Designing a nanobody against dTDP-4-dehydrorhamnose 3,5-epimerase

A protein surface that mixes acids, bases and neutral polar groups poses an awkward problem: a side chain that attracts one neighbor may repel the next, and every polar group buried must be repaid for the water it loses. A nanobody faces this problem on the bacterial enzyme dTDP-4-dehydrorhamnose 3,5-epimerase. All structures and binding outcomes here are computed, and none has been checked by experiment.

The target sequence is MIHYQADPDLAGVYLIEPDCYGDARGYFAETYRTADFAATVAPRPWVQENESSSVRGVLRGLHLQRGEASQAKLVRCVVGEIIDLIVDLRRDSDTYGQWRSYHLSEQNHRQLYIPREFAHGFLVLSEQAKFLYKVDNGYAPESELCIRYDDPQLAIPWESWGISSEELILSDKDLRGISLADYTASRF

The starting nanobody is DVQLVESGGGLVQPGGSLRLSCAYSGSTYGISVLDWYRQAPGKERELVAGILIHPFLPADSTNYADSVKGRFTISRDSAKNTVYLQMNSLKPEDTAVYYCNAEEDREEFEIHYWGQGTQVTVSS

The two are predicted to dock like this:
Amino acid sequence: MIHYQADPDLAGVYLIEPDCYGDARGYFAETYRTADFAATVAPRPWVQENESSSVRGVLRGLHLQRGEASQAKLVRCVVGEIIDLIVDLRRDSDTYGQWRSYHLSEQNHRQLYIPREFAHGFLVLSEQAKFLYKVDNGYAPESELCIRYDDPQLAIPWESWGISSEELILSDKDLRGISLADYTASRF
Amino acid sequence: DVQLVESGGGLVQPGGSLRLSCAYSGSTYGISVLDWYRQAPGKERELVAGILIHPFLPADSTNYADSVKGRFTISRDSAKNTVYLQMNSLKPEDTAVYYCNAEEDREEFEIHYWGQGTQVTVSS
């Protein structure tokens, strides 16, 4: 059985916890069932699934794709543990500019459903983490934007999760993301 | 593959000006970052100026090393696929080989490309 919990504040976001059945041989979990997901969360025709491996201190994000290429995501951490972080960038949302974080790990089997028009990122807490995700739109680099991880309006407390600012590992592009203020002022 | 060709280097007197050009071509997925680096003899390569391209915003983001702020200007002409570095008020400490660098996005990975460099010499 798969348990779906709507986020109490961010409309359309779901924390998803499959039941895990174990014995001396290991465990089994049904992690995705199309009919249940479509009835409870959203009818999503997933078109691409990606896997990444990252070392401790890697921070990827905060990414989104704009316009017709926007992406809903279903994400999970299959090895290790991460802080998954989302920012509501839906321009008509009552929660625009609010962020939430979720601890996803190999141990807790949690998944996160992220509607379109959220910025997304994650921070690796374990020595290695493998991150697996489905998207309902393919990669469109001309539509991709990055919101600064250290944006002063968001004021995300990355160091509170045990990785100092000196330990963070980001790509050059992610280090040069735009501010939330600039994103808000944009007209697309 | 992305190809980068620098030009515009040379010998100049202190207080003079030069404009460096970098023509880029061959990108399949689009260029997201265009940077100028420099390397003086016996020193590490350092970032001088950079552009982050924002396809859906009215302007790209630029950044500069503290040592060149107010003297150097980075710009690009997307119709010509060329990035420029306008260098004014040149000093002897600006003497270096200047390299063009580009990032091409491949989803969760980026590939960096480097030009061969162009020499700038500021002689007093």
């Amino acid at each position: 059985m798969i348990h779906y919990q709507a986020d109490p504040d961010l409309a359309g976001v779901y924390l998803i916890e499959p039941d895990c059945y174990g014995d001396a041989r290991g465990y089994f979990a049904e992690t995705y069932r199309t009919a249940d997901f479509a009835a409870t969360v959203a009818p999503r025709p997933w078109v691409q699934e990606n896997e990444s491996s990252s070392v401790r201190g890697v921070l990827r994000g905060l990414h989104l794709q704009r316009g017709e290429a926007s992406q809903a995501k279903l994400v999970r951490c299959v090895v290790g543990e991460i802080i998954d972080l989302i920012v509501d960038l839906r321009r008509d949302s009552d929660t625009y500019g609010q962020w939430r974080s979720y601890h996803l790990s190999e141990q807790n089997h949690r998944q996160l459903y992220i509607p379109r028009e959220f910025a997304h990122g994650f921070l690796v807490l374990s020595e290695q983490a493998k991150f697996l995700y489905k998207v309902d739109n393919g990669y469109a680099p001309e539509s991709e934007l990055c919101i600064r991880y250290d944006d002063p309006q968001l004021a995300i407390p990355w160091e509170s999760w045990g990785i100092s600012s000196e330990e963070l590992i980001l790509s050059d592009k992610d280090l040069r993301g735009i501010s939330l203020a600039d994103y808000t002022a944009s007209r697309f | 593959d992305v190809q980068l060709v620098e030009s515009g280097g040379g010998l100049v007197q202190p207080g003079g000006s030069l404009r460096l050009s970098c023509a880029y071509s061959g990108s399949t997925y689009g260029i997201s970052v265009l940077d100028w680096y420099r390397q003086a003899p016996g020193k590490e390569r350092e970032l001088v100026a950079g552009i982050l391209i924002h396809p859906f915003l009215p302007a790209d983001s630029t950044n500069y090393a503290d040592s060149v702020k107010g003297r150097f200007t980075i710009s690009r002409d997307s119709a010509k696929n060329t990035v420029y570095l306008q260098m004014n008020s040149l000093k002897p400490e600006d003497t270096a080989v200047y390299y063009c660098n580009a990032e091409e996005d491949r989803e969760e990975f980026e590939i960096h490309y480097w030009g061969q460099g162009t020499q700038v010499t500021v002689s007093s």

Numbering runs sequentially along each chain, not by an antibody scheme. Residues belong to the binder unless marked as the target's. Each variant is built from and compared with the parent, the best design so far. The starting design cannot be placed reliably on the target, so its contacts are unknown.

1. E107D shortens an acidic side chain in CDR3. Does this variant retain less predicted affinity than the parent? No, it retains about the same, and the parent stays. The charge is unchanged, and the binding position remains uncertain.

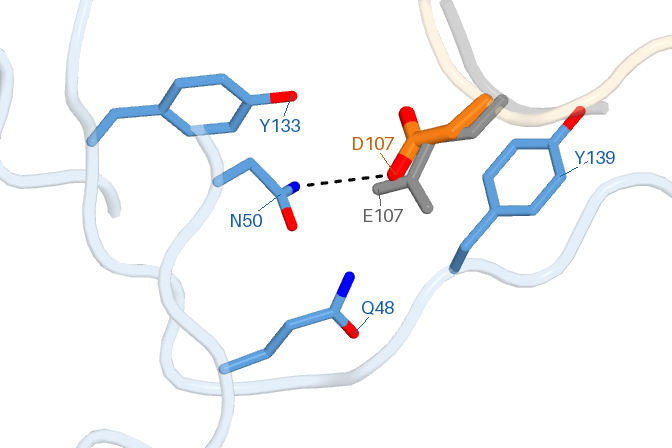
E107D with target Q48, N50, Y133 and Y139; in close-ups the old side chain is gray, the new one orange and the target's residues blue. These views use one predicted model apiece and draw its polar contacts as dashes; the discussion ignores those that don't recur across predictions.

2. E103K+E107V reverses one CDR3 charge and removes another. Should we expect it to keep, gain or lose binding? It is likely to lose binding and is dropped. With no dependable model of the complex, neither change can be singled out.

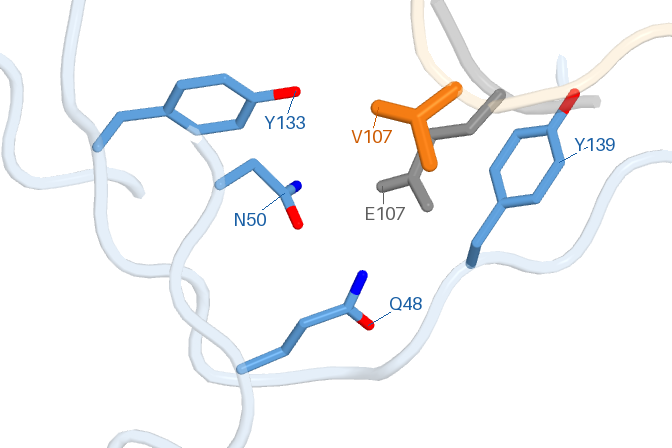
E107V with target Q48, N50, Y133 and Y139.

3. E107A cuts the glutamate back to a methyl group. Does it bring stronger predicted binding? No, binding weakens, and the parent stays. Since aspartate is tolerated, a polar group may matter here, though there are no reliable contacts to confirm it.

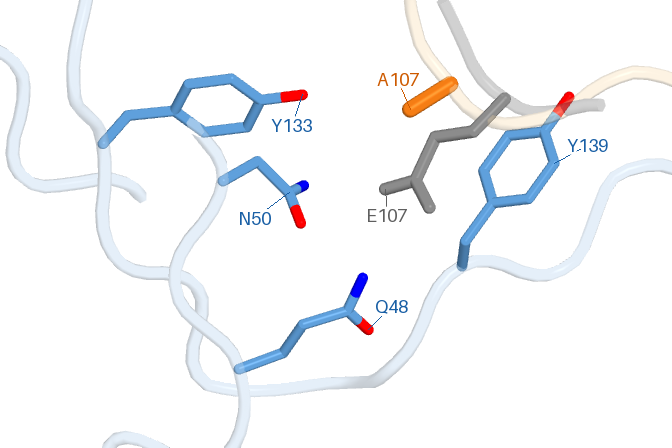
E107A with target Q48, N50, Y133 and Y139.

4. L52V puts a smaller hydrophobic residue in CDR2. Is binding lost in the model? No, it is roughly preserved, and the parent stays. Trimming this side chain is not enough to settle the binder in one place.

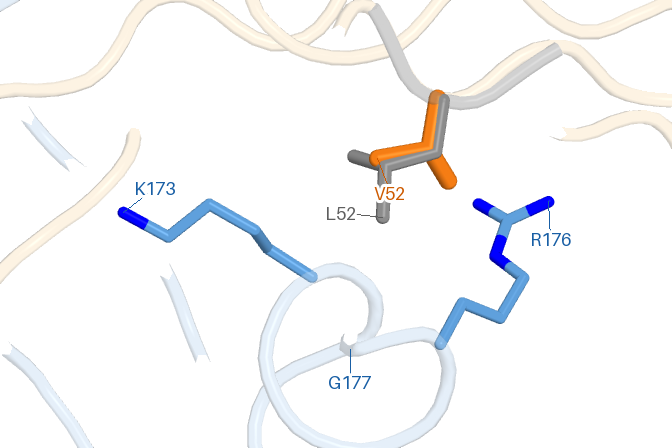
L52V with target K173, R176 and G177.

5. P55Y+E107D replaces a CDR2 proline with an aromatic residue and again shortens E107. Which is predicted to bind more strongly, variant or parent? Neither; they look about equivalent, so the parent stays. E107D alone is neutral, which suggests that the tyrosine adds little to this still unplaced binder.

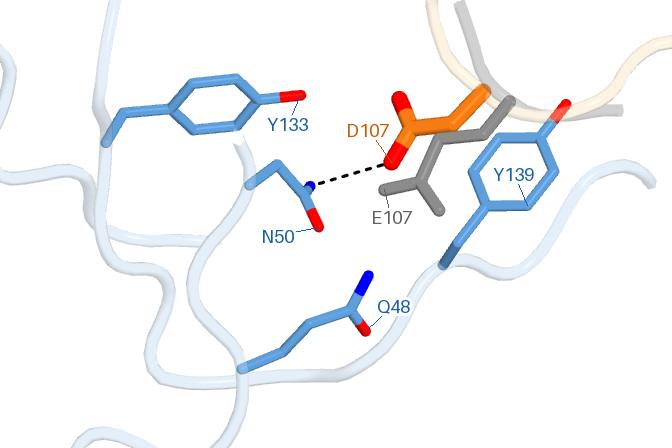
E107D with target Q48, N50, Y133 and Y139.

6. R106T+H112F removes a positive charge from CDR3 and replaces a histidine with a nonpolar ring. Does the variant retain less predicted affinity? Yes, and it is discarded. Its orientation is unresolved, so contacts offer no explanation.

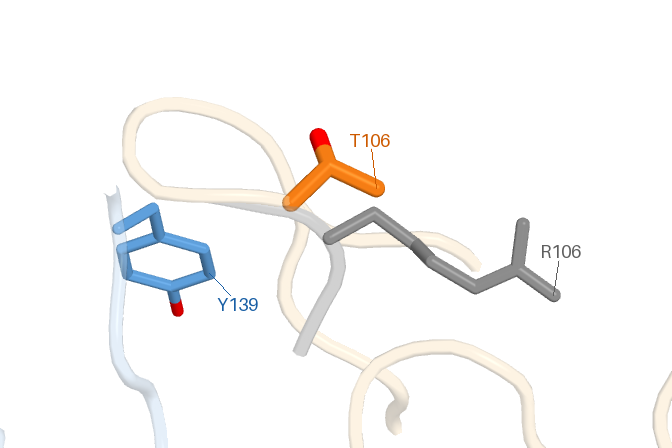
R106T with target Y139.

7. L52I+E110D moves a branch point in CDR2 and shortens an acid in CDR3. Is it expected to keep, gain or lose binding? It is likely to lose binding, and the parent stays. Both changes are conservative, and without a trustworthy structure the cause is unknown.

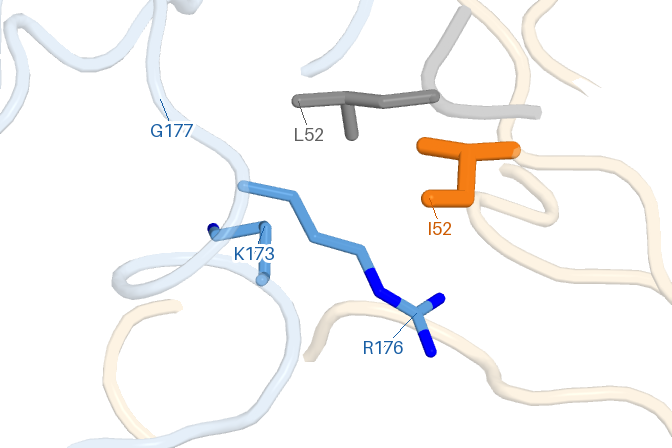
L52I with target K173, R176 and G177.

8. D35L exchanges a CDR1 acid for a hydrophobic residue of similar size. Does stronger predicted binding result? No, it weakens, so D35 is kept. The carboxylate may be useful, but neither model shows a credible partner for it.

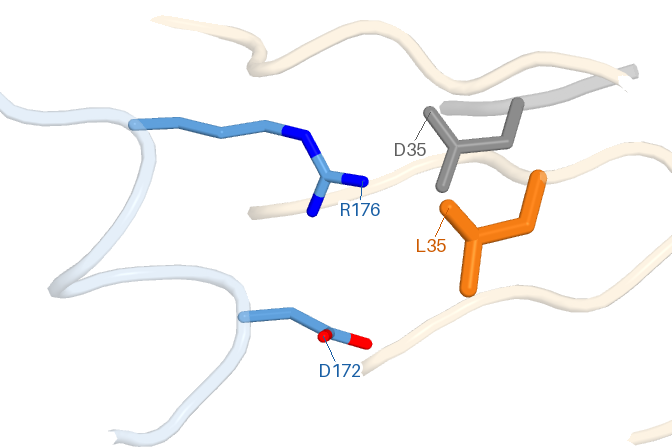
D35L with target D172 and R176.

9. L52T+F56A shrinks two hydrophobic CDR2 residues, neither with known contacts. Is predicted binding lost? No, it rises greatly, and this variant becomes the parent. The binder now has a defined position. T52 rests against target R176, while A56 lies against target R66, S143 and L145 and hydrogen-bonds to target R66 through its backbone. Alanine probably lets the loop approach more closely than phenylalanine does, and threonine may suit the polar surroundings, but their contributions are not separated.

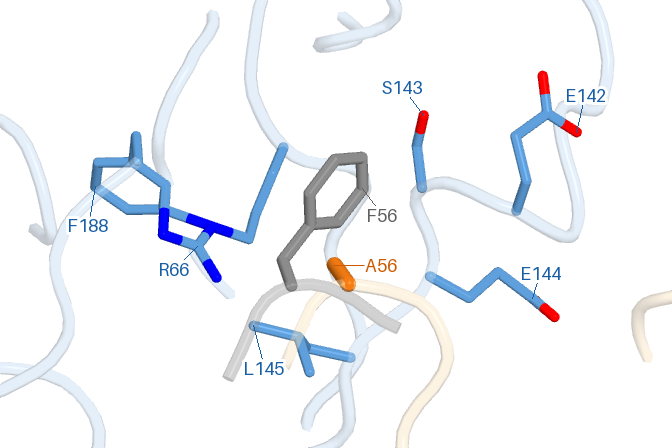
F56A with target R66, E142, S143, E144, L145 and F188.

10. V33A+A56V shrinks V33, which touches target D172, and enlarges A56, which sits against target R66, S143 and L145. Which is predicted to bind more strongly? The parent, by a wide margin, so it stays. A33 only grazes target R176. V56 still meets target S143 and L145 but loses target R66, including the backbone hydrogen bond. New hydrogen bonds from D105 to target Y139 and from the E107 backbone to target K173 do not compensate. A branched residue may crowd position 56, although V33A could share the blame.

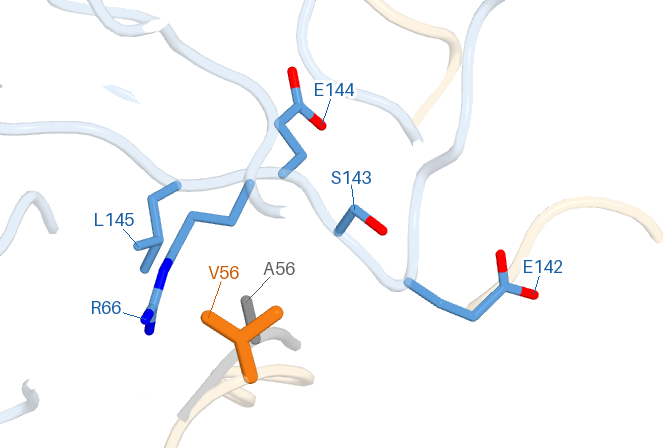
A56V with target R66, E142, S143, E144 and L145.

11. T52P+L57G alters T52, which contacts target R176, and L57, which lies against target L145 and I178. Does the variant retain less predicted affinity? Yes, far less, and it is dropped. The binder can no longer be placed with confidence. Glycine removes a hydrophobic contact and loosens the backbone, while proline constrains it, so either could disrupt CDR2.

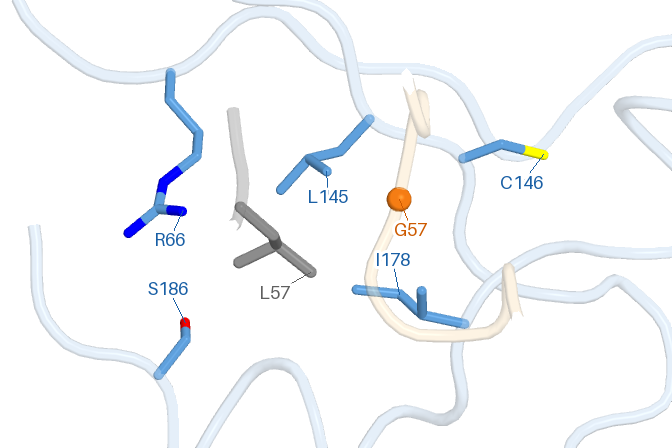
L57G with target R66, L145, C146, I178 and S186, the variant laid onto the parent's pose.

12. D105N+E107Q converts two CDR3 acids to amides. D105 forms a salt bridge with target K173 but lies near the like charge of target E144. E107 hydrogen-bonds to target Q48 and N50, and meets target Y139 through packing and a backbone hydrogen bond. Should we expect binding to be kept, gained or lost? It is likely to be gained, and the variant becomes the parent. N105 hydrogen-bonds to target E144 and still touches target K173, which now forms a salt bridge with E110. Q107 keeps the bond to target Q48 and the packing on target Y139, and E103 gains a bond to the backbone of target D172. Turning a repulsion into a hydrogen bond plausibly helps, though neither change is tested alone.

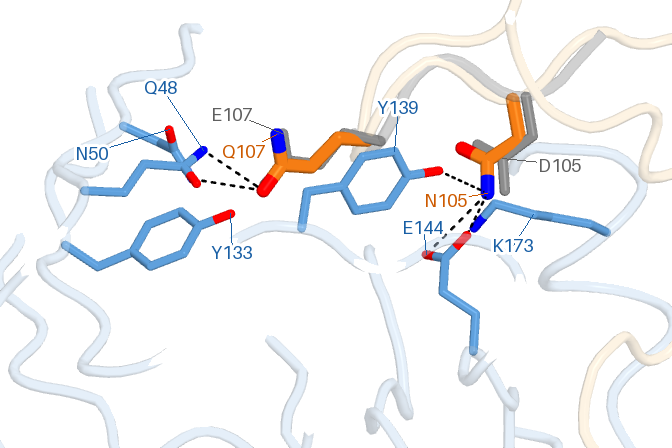
D105N+E107Q with target Q48, N50, Y133, Y139, E144 and K173.

13. Y29R+S32G changes two CDR1 residues: Y29 has no consistent target contact, and S32 leans on target K173. Does it bring stronger predicted binding? No, binding weakens, and the parent stays. R29 reaches target P141 and forms a salt bridge with target E142, E108 pairs with target R60, and L57 meets target F188. However, G32 loses its hold on the target, and E103 loses its bond to the backbone of target D172. These losses may outweigh the new ion pairs.

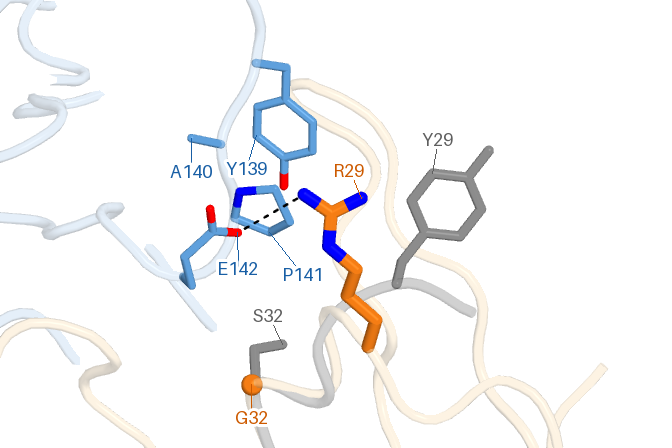
Y29R+S32G with target Y139, A140, P141 and E142, the parent laid onto the variant's pose.

14. T52V+A56E removes the hydroxyl from T52, next to target R176, and puts an acid in place of A56, whose backbone bonds to target R66. Is predicted binding lost? Yes, it declines steeply, and the variant is discarded. V52 still touches target R176, but E56 merely brushes target R66, E142 and S143. N63 gains a hydrogen bond to target R176, while S32 loses target K173, and V33 and E103 lose contacts with target D172. Glutamate is the likelier culprit, being larger than alanine and charged like nearby target E142, but T52V is not cleared.

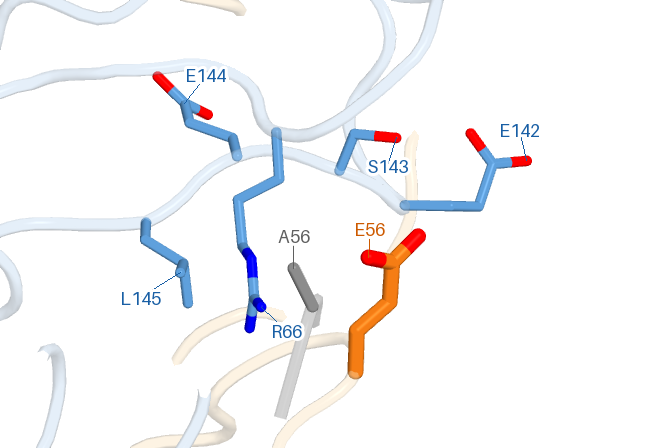
A56E with target R66, E142, S143, E144 and L145.

15. H112K replaces a CDR3 histidine that rests against target D172. Which is predicted to bind more strongly? The variant appears stronger and becomes the parent. K112 forms a salt bridge with target D172, probably because lysine offers reach and a dependable positive charge. This single change succeeds even though E108 loses a backbone hydrogen bond to target R60, and E108 and E110 now lie near the like charges of target E144 and D174, respectively.

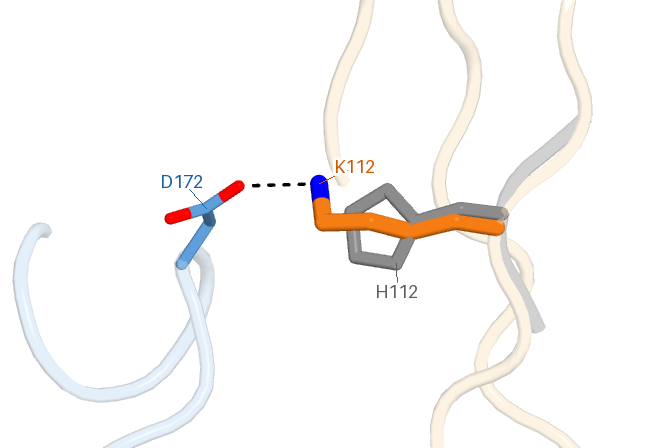
H112K with target D172.

16. Y29R+Q107L alters Y29, which now just grazes target Y139, and Q107, which rests on that ring and hydrogen-bonds to target Q48. Does the variant retain less predicted affinity? Yes, so the parent stays. R29 again meets target P141 and E142, and P55 also reaches target P141. L107 keeps the ring contact but cannot bond to target Q48. E103 loses target D172, and A56 loses a backbone-to-backbone bond with target E144. Position 107 seems to prefer a polar tip, although Y29R, present in two weaker variants, may also contribute.

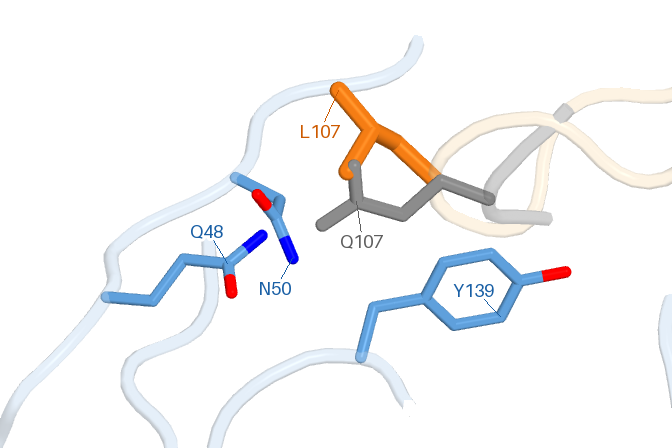
Q107L with target Q48, N50 and Y139.

17. E108G+E110K removes two CDR3 acids. E108 touches and hydrogen-bonds to target H63, near target E144. E110 contacts target S171 and forms a salt bridge with target K173, near target D174. Is binding expected to be kept, gained or lost? Much of it is likely to be lost, and the variant is dropped. K110 pairs with target D174 instead, while G108 makes only glancing contacts. T52 and I53 reach target K173 and F109 reaches target R60, but N105 leaves target K173 and A56 loses its bond to target E144. The two acids apparently provide more than their repulsions cost, and glycine may also loosen the loop.

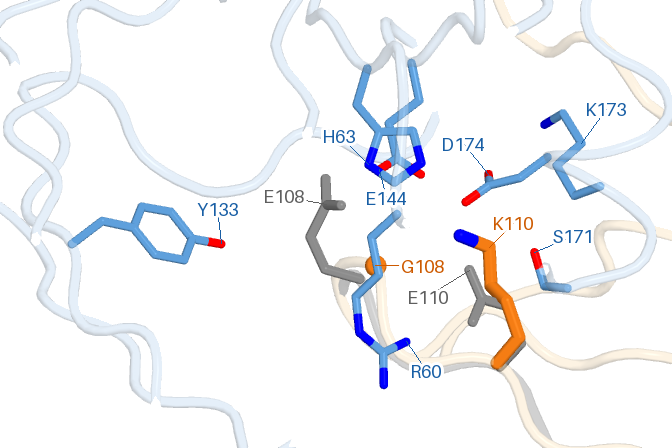
E108G+E110K with target R60, H63, Y133, E144, S171, K173 and D174.

18. V33A+H54R changes V33, against target D172, and H54 in CDR2, against target I178. Does stronger predicted binding result? No, it weakens, and the parent stays. A33 contacts target R176 instead, and R54 keeps target I178 while bonding to the backbone of target R176. T52, R106 and Q107 add contacts with target R176, Y139 and K173, respectively, but S32 loses target K173 and A56 loses its bond to target E144. The interface seems to shift unfavorably. V33A has now appeared in two weaker variants, though never alone.

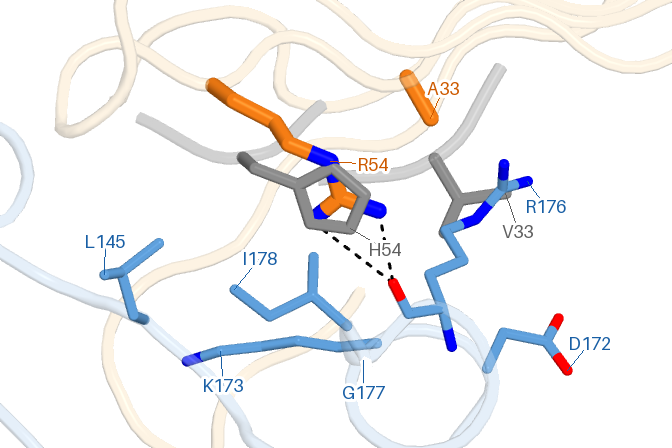
V33A+H54R with target L145, D172, K173, R176, G177 and I178.

The best design is variant 15, carrying L52T+F56A+D105N+E107Q+H112K. It has a confidently modelled interface and is predicted to bind far better than the starting nanobody.

Its sequence is DVQLVESGGGLVQPGGSLRLSCAYSGSTYGISVLDWYRQAPGKERELVAGITIHPALPADSTNYADSVKGRFTISRDSAKNTVYLQMNSLKPEDTAVYYCNAEENRQEFEIKYWGQGTQVTVSS

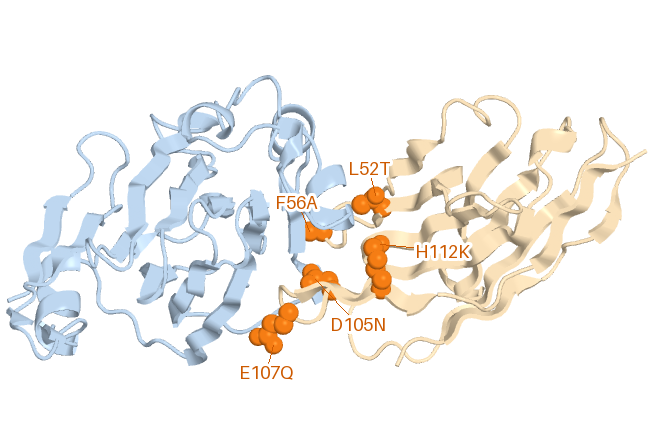
The whole final complex, with the target pale blue, the binder pale orange and the side chains that differ from the start as orange spheres.

The predictions favor a close-fitting CDR2: threonine at 52 beside target R176, a small residue at 56 whose backbone can bond to target R66 and E144, and leucine at 57 against target L145 and I178. In CDR3 they favor amides at 105 and 107, facing target E144 and Q48, and lysine at 112 opposite target D172, the only improvement traced to a single change. They also favor keeping E108 by target H63, E110 by target K173, E103 along the backbone of target D172 and K173, and D35 by target R176, with S32 and V33 resting on target K173 and D172.

Largely on the evidence of paired changes, the predictions disfavor larger or acidic residues at 56, proline at 52, glycine at 32, 57 or 108, and nonpolar residues at 107. A new salt bridge does not by itself make a better design here: the variants that add one at 29 or 110 give up established contacts and are predicted to bind more weakly.